# Antibody Fv variants against a chloramphenicol resistance protein

The site on this target poses a mixed problem. It is mostly a face of strands where lysines and arginines stand among tyrosine, tryptophan, valine and leucine, with acidic residues on a helix to one side. A binder has to answer the charges and cover the greasy patches between them.

The target is the chloramphenicol resistance protein from Lachnospiraceae, possibly one domain of it.

Target sequence: MAQEKTILESIREYLTTCPVFSGSVIHKDYLPDGEGYSVNTAKGEPVYKKYADGKVLKQYWFTVTMKALDTEDASRTVDGIGNCQYLEEWLEKQSQDGSLPVMEGVTPVRIDTVKSGYLDSREAGYVKYLMECRMVYLDNR

The starting binder is an antibody Fv, numbered sequentially along each chain.

Starting design: VH: EVQLQESGAELVRPGTSVKMSCKAAGYTDTYYEIGWVKQRPGHGLEWIGDILPIYGSTNYNEKFKGKATLTADTSSSTAYMQLSSLTSEDSALYYCARHDFYNSFYSTYWGQGTLVTVSA VL: DIVMTQSPASLSASVGETVTITCRASENIFKFVTWYQQKQGKSPQLLVYNTKKLNEGVPSRFSGSGSGTQFSLKINSLQPEDFGSYYCQHTLDSIETFGTGTKLEIK

The predicted pose of the binder on its target:
Amino acid sequence: MAQEKTILESIREYLTTCPVFSGSVIHKDYLPDGEGYSVNTAKGEPVYKKYADGKVLKQYWFTVTMKALDTEDASRTVDGIGNCQYLEEWLEKQSQDGSLPVMEGVTPVRIDTVKSGYLDSREAGYVKYLMECRMVYLDNR
Amino acid sequence: EVQLQESGAELVRPGTSVKMSCKAAGYTDTYYEIGWVKQRPGHGLEWIGDILPIYGSTNYNEKFKGKATLTADTSSSTAYMQLSSLTSEDSALYYCARHDFYNSFYSTYWGQGTLVTVSA
Amino acid sequence: DIVMTQSPASLSASVGETVTITCRASENIFKFVTWYQQKQGKSPQLLVYNTKKLNEGVPSRFSGSGSGTQFSLKINSLQPEDFGSYYCQHTLDSIETFGTGTKLEIK
Repeated sequence: MAQEKTILESIREYLTTCPVFSGSVIHKDYLPDGEGYSVNTAKGEPVYKKYADGKVLKQYWFTVTMKALDTEDASRTVDGIGNCQYLEEWLEKQSQDGSLPVMEGVTPVRIDTVKSGYLDSREAGYVKYLMECRMVYLDNR
Repeated sequence: EVQLQESGAELVRPGTSVKMSCKAAGYTDTYYEIGWVKQRPGHGLEWIGDILPIYGSTNYNEKFKGKATLTADTSSSTAYMQLSSLTSEDSALYYCARHDFYNSFYSTYWGQGTLVTVSA
Repeated sequence: DIVMTQSPASLSASVGETVTITCRASENIFKFVTWYQQKQGKSPQLLVYNTKKLNEGVPSRFSGSGSGTQFSLKINSLQPEDFGSYYCQHTLDSIETFGTGTKLEIK
């Protein structure tokens, strides 16, 4: 018996199609040494709407982290806030176009950026930018 | 592109029921809701409930449970609201509104309203 | 339930003035506030969604701002067609509560 792909893995795969990542690896709940990207589980209310017949519109909370060098050299600086803004606009357009993750038994209907990209932390020569997101979906399982 | 056409004004007696319609025209997706909103003269907007037509699934404001019944006919792209046991407090303008789930769950398209007057 | 409170309840202003209407949510609703305009005798119309995104065809003299629990709609250089009622609504979850409304009247 094969386990179905997790929602987070489906989101990770979907995010790899966004140009801001340029074919880079997006990690799950993990950041490598150096520069990198991750998509992470987040806590939040799992039910968006419950209908009288028992159908449920659910929401999956996640974050995206972009870790970049903390340098004053403009030629070497990754534009972390700009990349977050690009991703936010990309996600909005993808939802409007119906171009959403494909998952078995689950029908995504949109992905929202609930909190736009911001500086999360600065440490040891790196800065981390964080975006807070949710995916709204029908669970047909 | 989507236009919502509501049924005409209703003059009805207390204790009866009325059923109004909201017909969608134009391009539509499968995953959208039709919501219903009450507005009395001089009052604000009051959410009654909504329906997900593809499944007939409903969600009601507690205040309107037992008062309003929402249904839909996907083959005609029409949603319906029935109000029962009418009183003078039900005299109001009733709007339908539609949002597609792809558009941040807000009401982008509104009908013109159905005026219901409950008179002895 | 999340309660949406608007202020002021009514406002008189002259053509050409700039006005600001506020909306406060009882809980964090992130950016998920929507503003509607209702001209007298007309259905509500979408103005602004996701705090600051203007609906198609909405003049740039309208702007939205805020985050979390505090939000504002600003109308620069009022025009005669801007008088009417304004409503906020949160769109975070399934309870579609409208704000209490603000009536904007010509002075």

Structures and outcomes alike are computed, inferred from a structure prediction model's view of the interface; none is measured. In the starting model, heavy-chain Glu33 and Asp50 form salt bridges with target Lys49, while light-chain Lys31 and Lys53 pair with target Glu88 and Glu92. Aromatic side chains from both chains fill the space between. Each variant is compared with the parent, the best design so far, and replaces it only if predicted to be better.

## Histidine in place of light-chain Phe32, isoleucine in place of light-chain Thr91

Our model estimates that histidine in place of light-chain Phe32, with isoleucine in place of light-chain Thr91, diminishes binding. In CDR-L1, Phe32 packs against target Asp112, Val114 and Arg134; His32 holds nothing steadily. Ile91, in CDR-L3, loses the slight touch Thr91 has on Tyr48 and Arg134. The pose also shifts, and heavy-chain Tyr102 loses its packing on Gly98, Leu100 and Val109. Histidine is smaller and more polar than phenylalanine, which may be part of the cause. The parent stays.

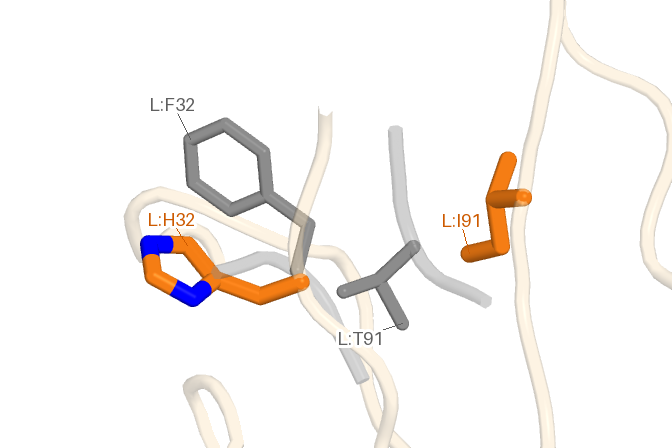
Histidine in place of light-chain Phe32 and isoleucine in place of light-chain Thr91, with the old binder laid onto the new pose; old side chains are gray, new ones orange, and no target residue (blue in these views) is close enough to be drawn. Only one of the repeated predictions is pictured each time, with dashes for its possible hydrogen bonds; some don't hold up in repeat predictions, and the text doesn't count them.

## Glycine in place of heavy-chain Ser57, tyrosine in place of light-chain Phe30, isoleucine in place of light-chain Tyr49

The model says that glycine in place of heavy-chain Ser57, tyrosine in place of light-chain Phe30 and isoleucine in place of light-chain Tyr49 together weaken the interface with the target. Ser57, in CDR-H2, hydrogen-bonds to target Asp53 and packs on Tyr51; Gly57 only grazes both. Tyr30, in CDR-L1, keeps Val114 but trades Trp61 for Lys115. Framework Tyr49 makes only slight contact, and Ile49 makes none. Glycine has no side chain to reach Asp53, a plausible contributor, though the three mutations cannot be separated. The parent stays.

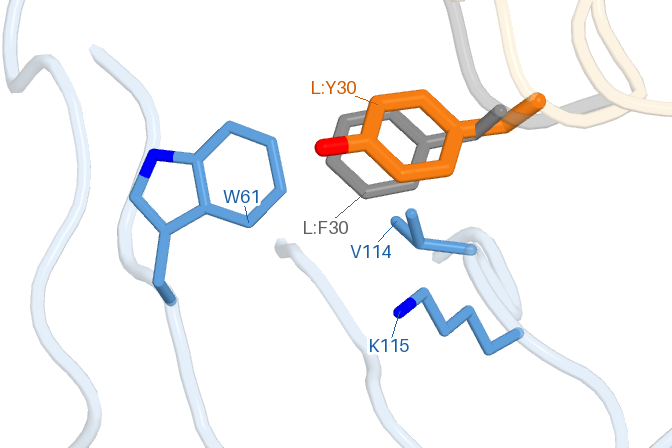
Tyrosine in place of light-chain Phe30, near target Trp61, Val114 and Lys115.

## Isoleucine in place of heavy-chain Phe101, tyrosine in place of heavy-chain Ser104

The predicted outcome of isoleucine in place of heavy-chain Phe101 and tyrosine in place of heavy-chain Ser104 is a loss of binding to the target. Both residues sit in CDR-H3. Phe101 packs on target Leu57 and Val109, and the smaller Ile101 keeps only Val109. Tyr104 gains packing on Gln96 and Arg110 and a hydrogen bond to the backbone of Glu92. Those gains evidently do not compensate, perhaps because Leu57 is left less covered. The parent stays.

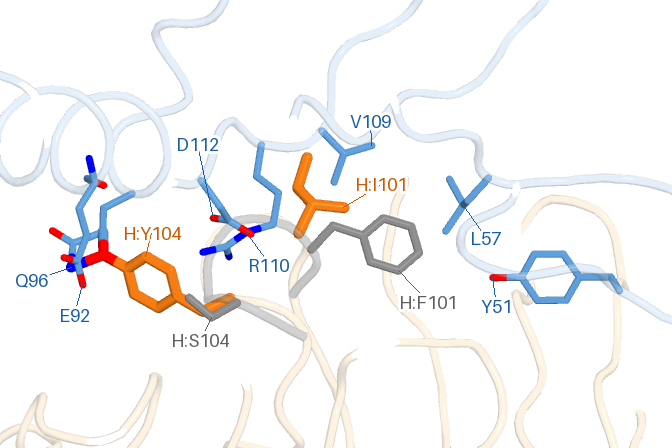
Isoleucine in place of heavy-chain Phe101 and tyrosine in place of heavy-chain Ser104, near target Leu57, Glu92, Gln96, Val109 and Arg110.

## Methionine in place of light-chain Phe32, asparagine in place of light-chain Lys53, tryptophan in place of light-chain Ser94

Modeling suggests that, upon methionine replacing light-chain Phe32, asparagine replacing Lys53 and tryptophan replacing Ser94, the binder loses a great deal of affinity for the target. Met32 finds no steady partner where Phe32 has three. Asn53, in CDR-L2, is uncharged and cannot keep the salt bridge with target Glu92. Trp94, in CDR-L3, packs broadly on Tyr48, Lys49 and Lys50, where Ser94 touches Lys49 alone. Its bulk may disturb its neighbors, but the model does not isolate which mutation does the damage. The parent stays.

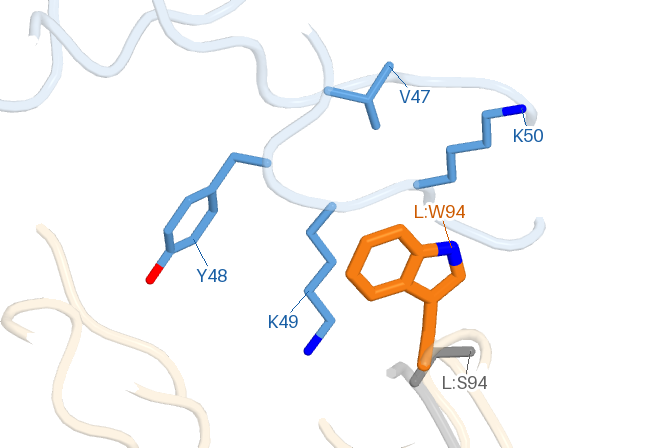
Tryptophan in place of light-chain Ser94, with the old binder laid onto the new pose, near target Val47, Tyr48, Lys49 and Lys50.

## Alanine in place of heavy-chain Tyr31, glutamate in place of light-chain Tyr49

If the binder takes on alanine in place of heavy-chain Tyr31 and glutamate in place of light-chain Tyr49, its engagement with the target will likely be severely impaired. Tyr31, in CDR-H1, packs on target Thr107 and Leu138; Ala31 reaches only Val109. Glu49 loses the faint contact Tyr49 has with Glu92 and Gln96. Lost aromatic surface at position 31 and a negative charge placed near Glu92 are both plausible causes. The parent stays.

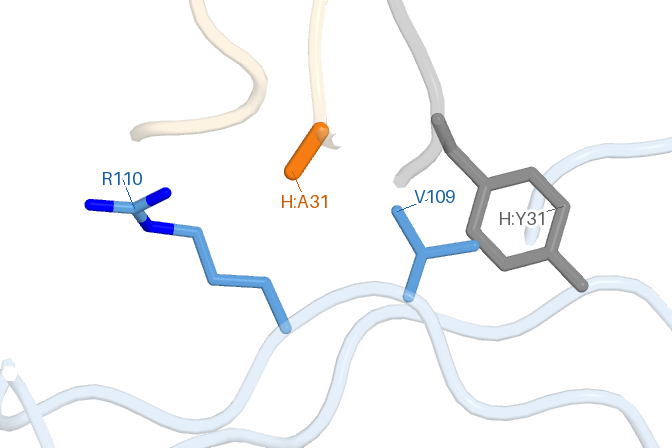
Alanine in place of heavy-chain Tyr31, with the old binder laid onto the new pose, near target Val109 and Arg110.

## Glutamate in place of heavy-chain Asp50, arginine in place of light-chain Lys53

As a variant of the parent, the binder with glutamate in place of heavy-chain Asp50 and arginine in place of light-chain Lys53 is predicted to be a weaker binder of the target. Yet both salt bridges survive: Glu50, in CDR-H2, still pairs with target Lys49, and Arg53 with Glu92, each now adding packing. Light-chain Asp93 loses its packing on Tyr48. These contacts do not clearly explain the result. The parent stays.

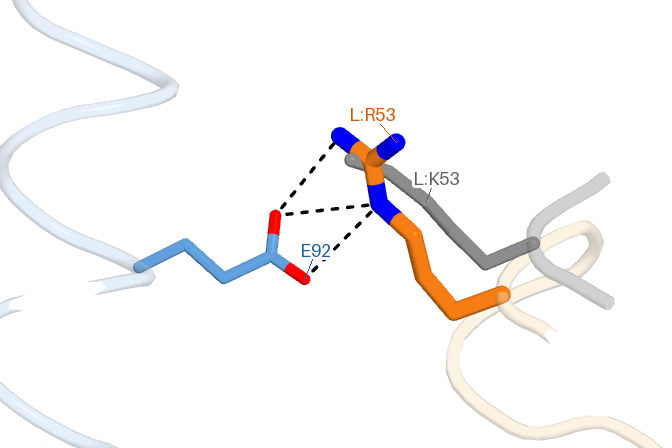
Arginine in place of light-chain Lys53, near target Glu92.

## Leucine in place of heavy-chain Ser57, serine in place of heavy-chain Phe105, isoleucine in place of light-chain Leu92

Our model estimates that leucine in place of heavy-chain Ser57, serine in place of heavy-chain Phe105 and isoleucine in place of light-chain Leu92 greatly diminish binding. In the parent, Ser57 hydrogen-bonds to target Asp53, Phe105 in CDR-H3 packs on Tyr48, Arg110 and Val136, and the backbone of Leu92 hydrogen-bonds to Arg134. The variant's placement on the target is too uncertain for its contacts to be read. Swapping a large aromatic for small, polar serine is a likely contributor. The parent stays.

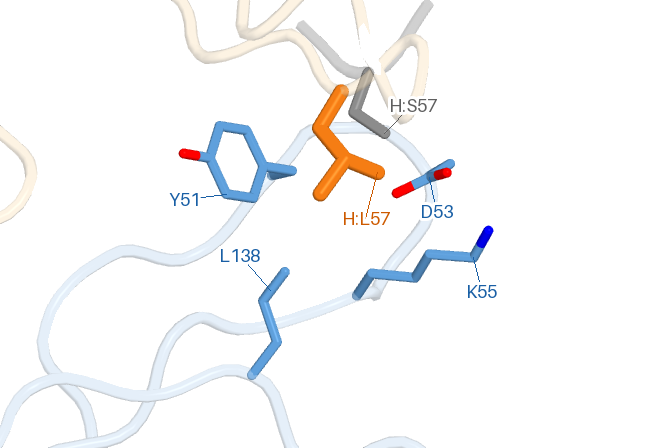
Leucine in place of heavy-chain Ser57, near target Tyr51, Asp53, Lys55 and Leu138.

## Glutamine in place of heavy-chain Tyr31, methionine in place of light-chain Phe30

The model says that glutamine in place of heavy-chain Tyr31 and methionine in place of light-chain Phe30 weaken the interface with the target. Gln31 keeps only a light touch on Thr107 and gives up Leu138. Met30 still packs on Trp61 and Val114, as Phe30 does. The thinner contact at position 31 may therefore matter more, since polar glutamine suits Leu138 poorly. The parent stays.

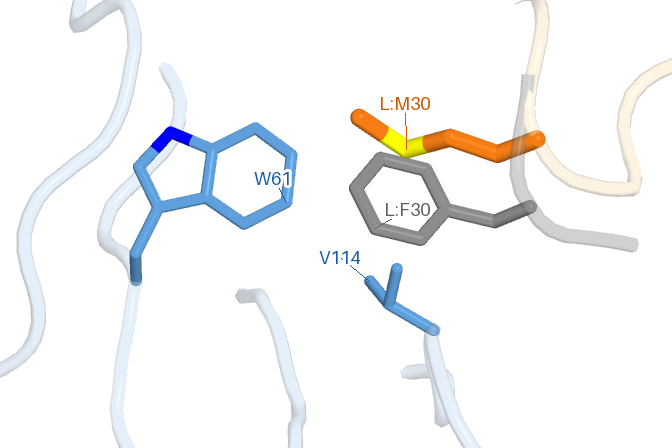
Methionine in place of light-chain Phe30, near target Trp61 and Val114.

## Glycine in place of heavy-chain Phe105, arginine in place of light-chain Phe30

The predicted outcome of glycine in place of heavy-chain Phe105 and arginine in place of light-chain Phe30 is a loss of binding to the target. Neither new residue holds a steady contact, so the packing of Phe105 on Tyr48, Arg110 and Val136 and of Phe30 on Trp61 and Val114 disappears. The pose shifts, and new contacts from heavy-chain Asn59 to Lys50, Tyr51 and Ala52 do not make up for it. Losing two aromatic side chains at once is the likely reason. The parent stays.

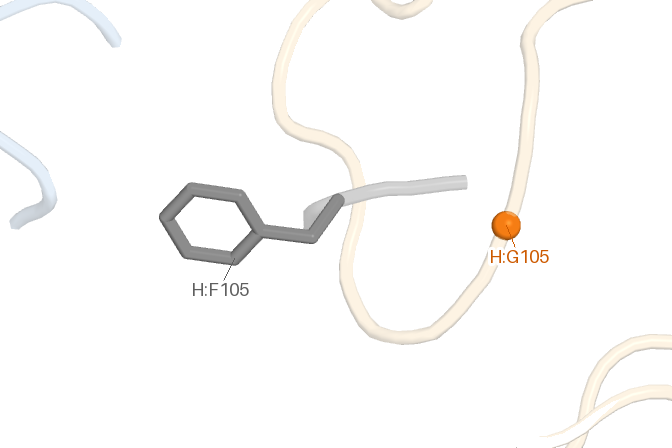
Glycine in place of heavy-chain Phe105, with the old binder laid onto the new pose; no target residue is close enough to be drawn.

## Glycine in place of heavy-chain Ser57, histidine in place of heavy-chain Asn59

Modeling suggests that, upon glycine replacing heavy-chain Ser57 and histidine replacing heavy-chain Asn59, the binder loses affinity for the target. Both lie in CDR-H2. Gly57 gives up the hydrogen bond to Asp53 and the packing on Tyr51, while His59, like Asn59, makes only slight contact with the strand. The missing serine side chain is the more visible change and may account for the loss. The parent stays.

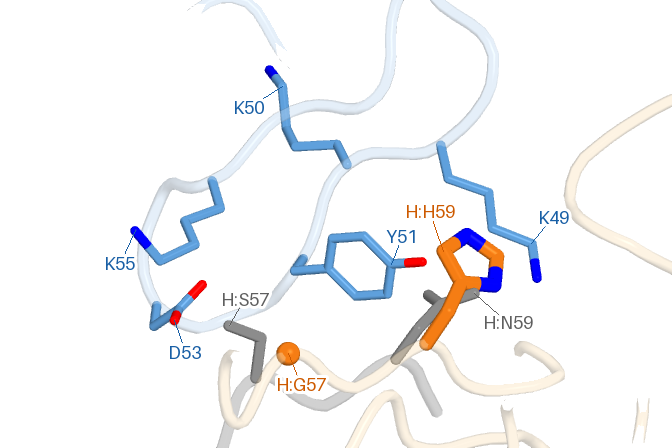
Glycine in place of heavy-chain Ser57 and histidine in place of heavy-chain Asn59, near target Lys49, Lys50, Tyr51, Asp53 and Lys55.

## Glutamine in place of heavy-chain Tyr102, glycine in place of light-chain Ser94

If the binder takes on glutamine in place of heavy-chain Tyr102 and glycine in place of light-chain Ser94, its engagement with the target will likely be enhanced. Tyr102, in CDR-H3, packs on Ser95, Gly98, Leu100 and Val109; Gln102 packs on Gln96 instead, and the backbone hydrogen bond to Arg110 remains. Gly94 swaps packing on Lys49 for a backbone-to-backbone hydrogen bond with Tyr48. The salt bridge from light-chain Lys53 to Glu92 is lost. Polar glutamine may suit Gln96 better than tyrosine does, but the two mutations are not separated. This variant becomes the parent.

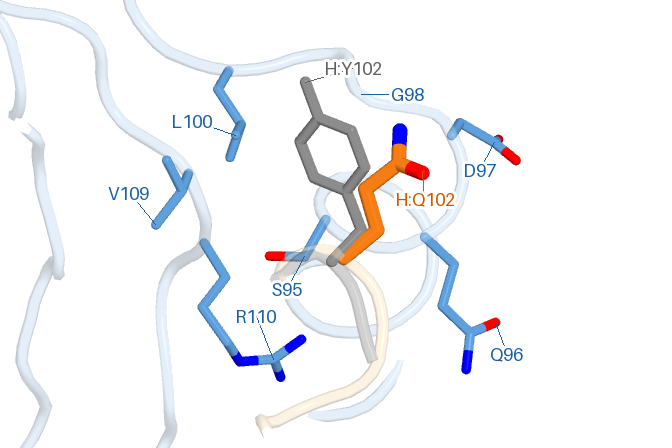
Glutamine in place of heavy-chain Tyr102, near target Ser95, Gln96, Gly98, Leu100, Val109 and Arg110.

## Arginine in place of light-chain Lys31, threonine in place of light-chain Asp93

As a variant of the new parent, the binder with arginine in place of light-chain Lys31 and threonine in place of light-chain Asp93 is predicted to be a stronger binder of the target. Arg31, in CDR-L1, keeps the salt bridge with Glu88 and the hydrogen bond to the backbone of Thr113, then adds packing on Thr113 and Val114 and a hydrogen bond to Ser116. Thr93 retains only a slight touch on Tyr48, losing a backbone hydrogen bond. Arginine's larger charged group probably helps it serve several partners. This variant becomes the parent.

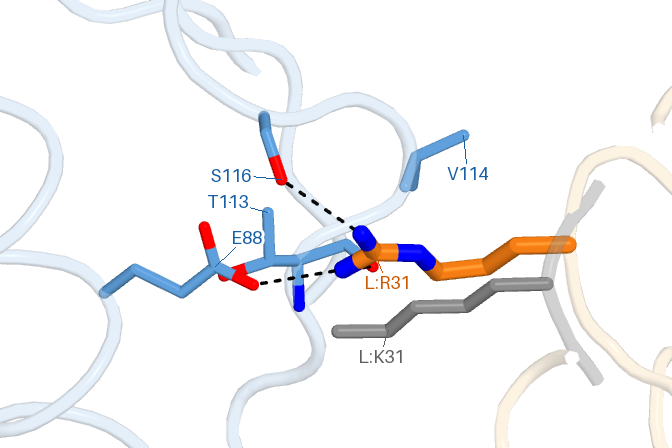
Arginine in place of light-chain Lys31, near target Glu88, Thr113, Val114 and Ser116.

## Glycine in place of heavy-chain Ser104, leucine in place of light-chain Val33, histidine in place of light-chain Thr91

Our model estimates that glycine in place of heavy-chain Ser104, leucine in place of light-chain Val33 and histidine in place of light-chain Thr91 boost binding. Direct contacts barely change: Gly104 still brushes Arg110, position 33 touches nothing before or after, and His91 keeps the backbone hydrogen bond to Arg134. Nearby, light-chain Leu92 gains packing on Trp61 and a backbone hydrogen bond to Gln59, while a few other contacts disappear. The contacts do not show which mutation helps. This variant becomes the parent.

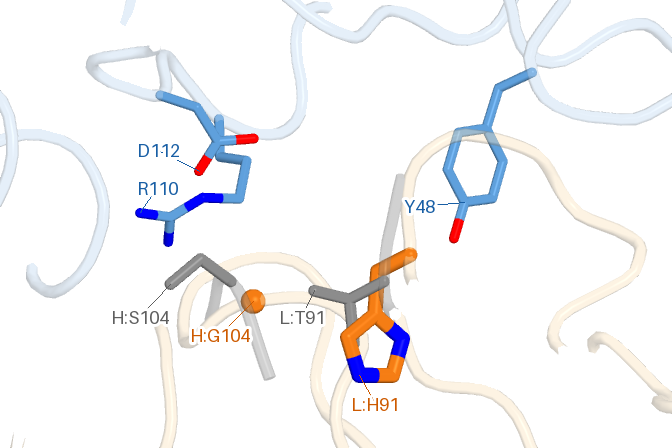
Glycine in place of heavy-chain Ser104 and histidine in place of light-chain Thr91, near target Tyr48, Arg110 and Asp112.

## Isoleucine in place of heavy-chain Leu52, tyrosine in place of heavy-chain Gly104

The model says that isoleucine in place of heavy-chain Leu52 and tyrosine in place of heavy-chain Gly104 weaken the interface with the target. Ile52, in CDR-H2, still packs on Tyr51 as Leu52 does. Tyr104 adds a hydrogen bond to Glu92 and packing on Glu92 and Arg110. The variant thus gains contacts yet fares worse, which the contacts alone do not explain. The parent stays.

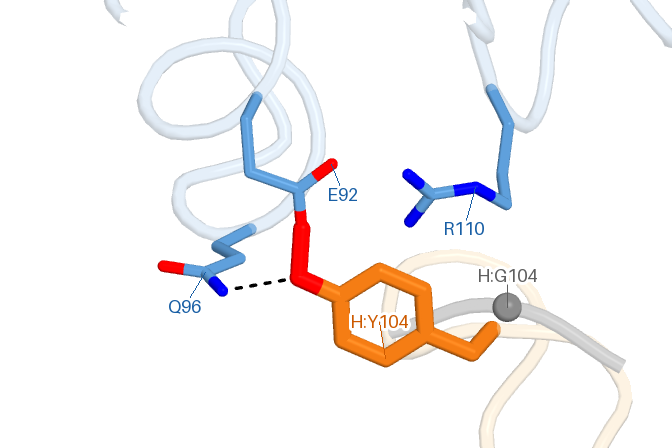
Tyrosine in place of heavy-chain Gly104, near target Glu92, Gln96 and Arg110.

## Isoleucine in place of heavy-chain Thr58, proline in place of light-chain Phe32, tyrosine in place of light-chain Gly94

The predicted outcome of isoleucine in place of heavy-chain Thr58, proline in place of light-chain Phe32 and tyrosine in place of light-chain Gly94 is a loss of binding to the target. Phe32 now packs on Trp61 as well as Asp112, Val114 and Arg134, and Pro32 loses all four. Ile58 and Tyr94 each lose a backbone-to-backbone hydrogen bond, with Ala52 and Tyr48 respectively. The pose shifts, and Gln102 drops its bonds to Gln96 and Arg110. Loss of the aromatic ring at position 32 is one likely factor among several. The parent stays.

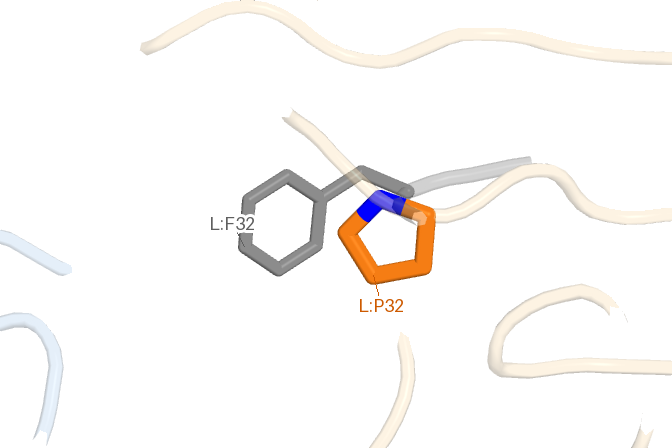
Proline in place of light-chain Phe32, with the old binder laid onto the new pose; no target residue is close enough to be drawn.

## Glutamine in place of heavy-chain Tyr55, glycine in place of heavy-chain Phe101

Modeling suggests that, upon glutamine replacing heavy-chain Tyr55 and glycine replacing heavy-chain Phe101, the binder loses affinity for the target. Gln55, in CDR-H2, still packs on target Lys55 but exchanges Leu138 for a hydrogen bond to Asn140. Gly101 only brushes Val109 and Arg110, leaving Leu57 uncovered. Removing hydrophobic surface at both positions is the probable cause. The parent stays.

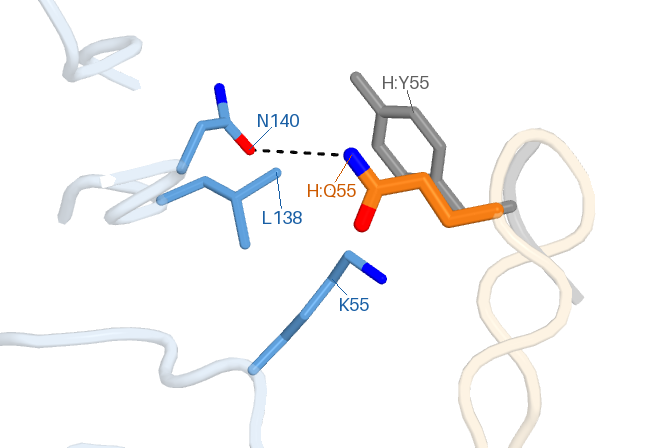
Glutamine in place of heavy-chain Tyr55, near target Lys55, Leu138 and Asn140.

## The best design and what this target wants

The best design overall is the last parent, with glutamine at heavy-chain 102, glycine at heavy-chain 104, and arginine, leucine, histidine, threonine and glycine at light-chain 31, 33, 91, 93 and 94. It is predicted to be far better than the start.

Final design: VH: EVQLQESGAELVRPGTSVKMSCKAAGYTDTYYEIGWVKQRPGHGLEWIGDILPIYGSTNYNEKFKGKATLTADTSSSTAYMQLSSLTSEDSALYYCARHDFQNGFYSTYWGQGTLVTVSA VL: DIVMTQSPASLSASVGETVTITCRASENIFRFLTWYQQKQGKSPQLLVYNTKKLNEGVPSRFSGSGSGTQFSLKINSLQPEDFGSYYCQHHLTGIETFGTGTKLEIK

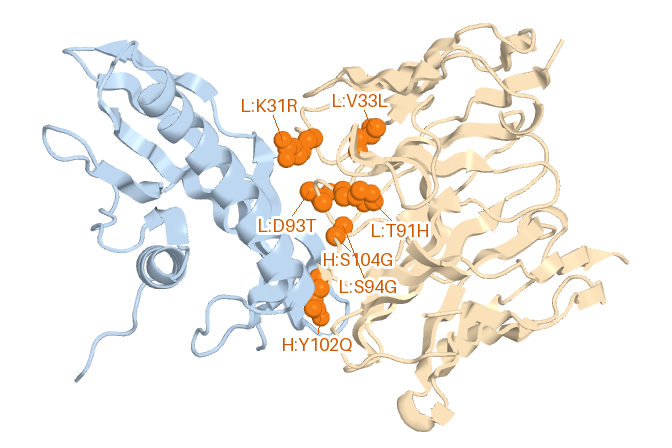
The whole final complex, with the target pale blue, the binder pale orange and the side chains that differ from the start shown as orange spheres.

The predictions favor large aromatics over the greasy patches: phenylalanine at heavy-chain 101 and 105 and light-chain 30 and 32, and tyrosine at heavy-chain 31 and 55. Every replacement tried at these positions comes with a predicted loss, though always alongside other mutations. Light-chain 32 is the most consistent case, since histidine, methionine and proline all lose its contacts.

Charge matters at the edges. Heavy-chain Glu33 and Asp50 answer target Lys49, and the one variant with glutamate at 50 does worse. Arginine at light-chain 31 suits Glu88 and its surroundings. The pairing of light-chain Lys53 with Glu92 looks dispensable, because a better variant lacks it.

Heavy-chain 57 appears to want a small polar serine that reaches Asp53; glycine and leucine both accompany losses. Glutamine at heavy-chain 102 and glycine at light-chain 94 arrive together in a gain, so their shares are unknown. Bulk is best avoided at light-chain 94, where tryptophan and tyrosine sit in weaker variants, and at heavy-chain 104, where tyrosine does so twice despite adding contacts. More contacts, then, do not guarantee a better predicted binder here.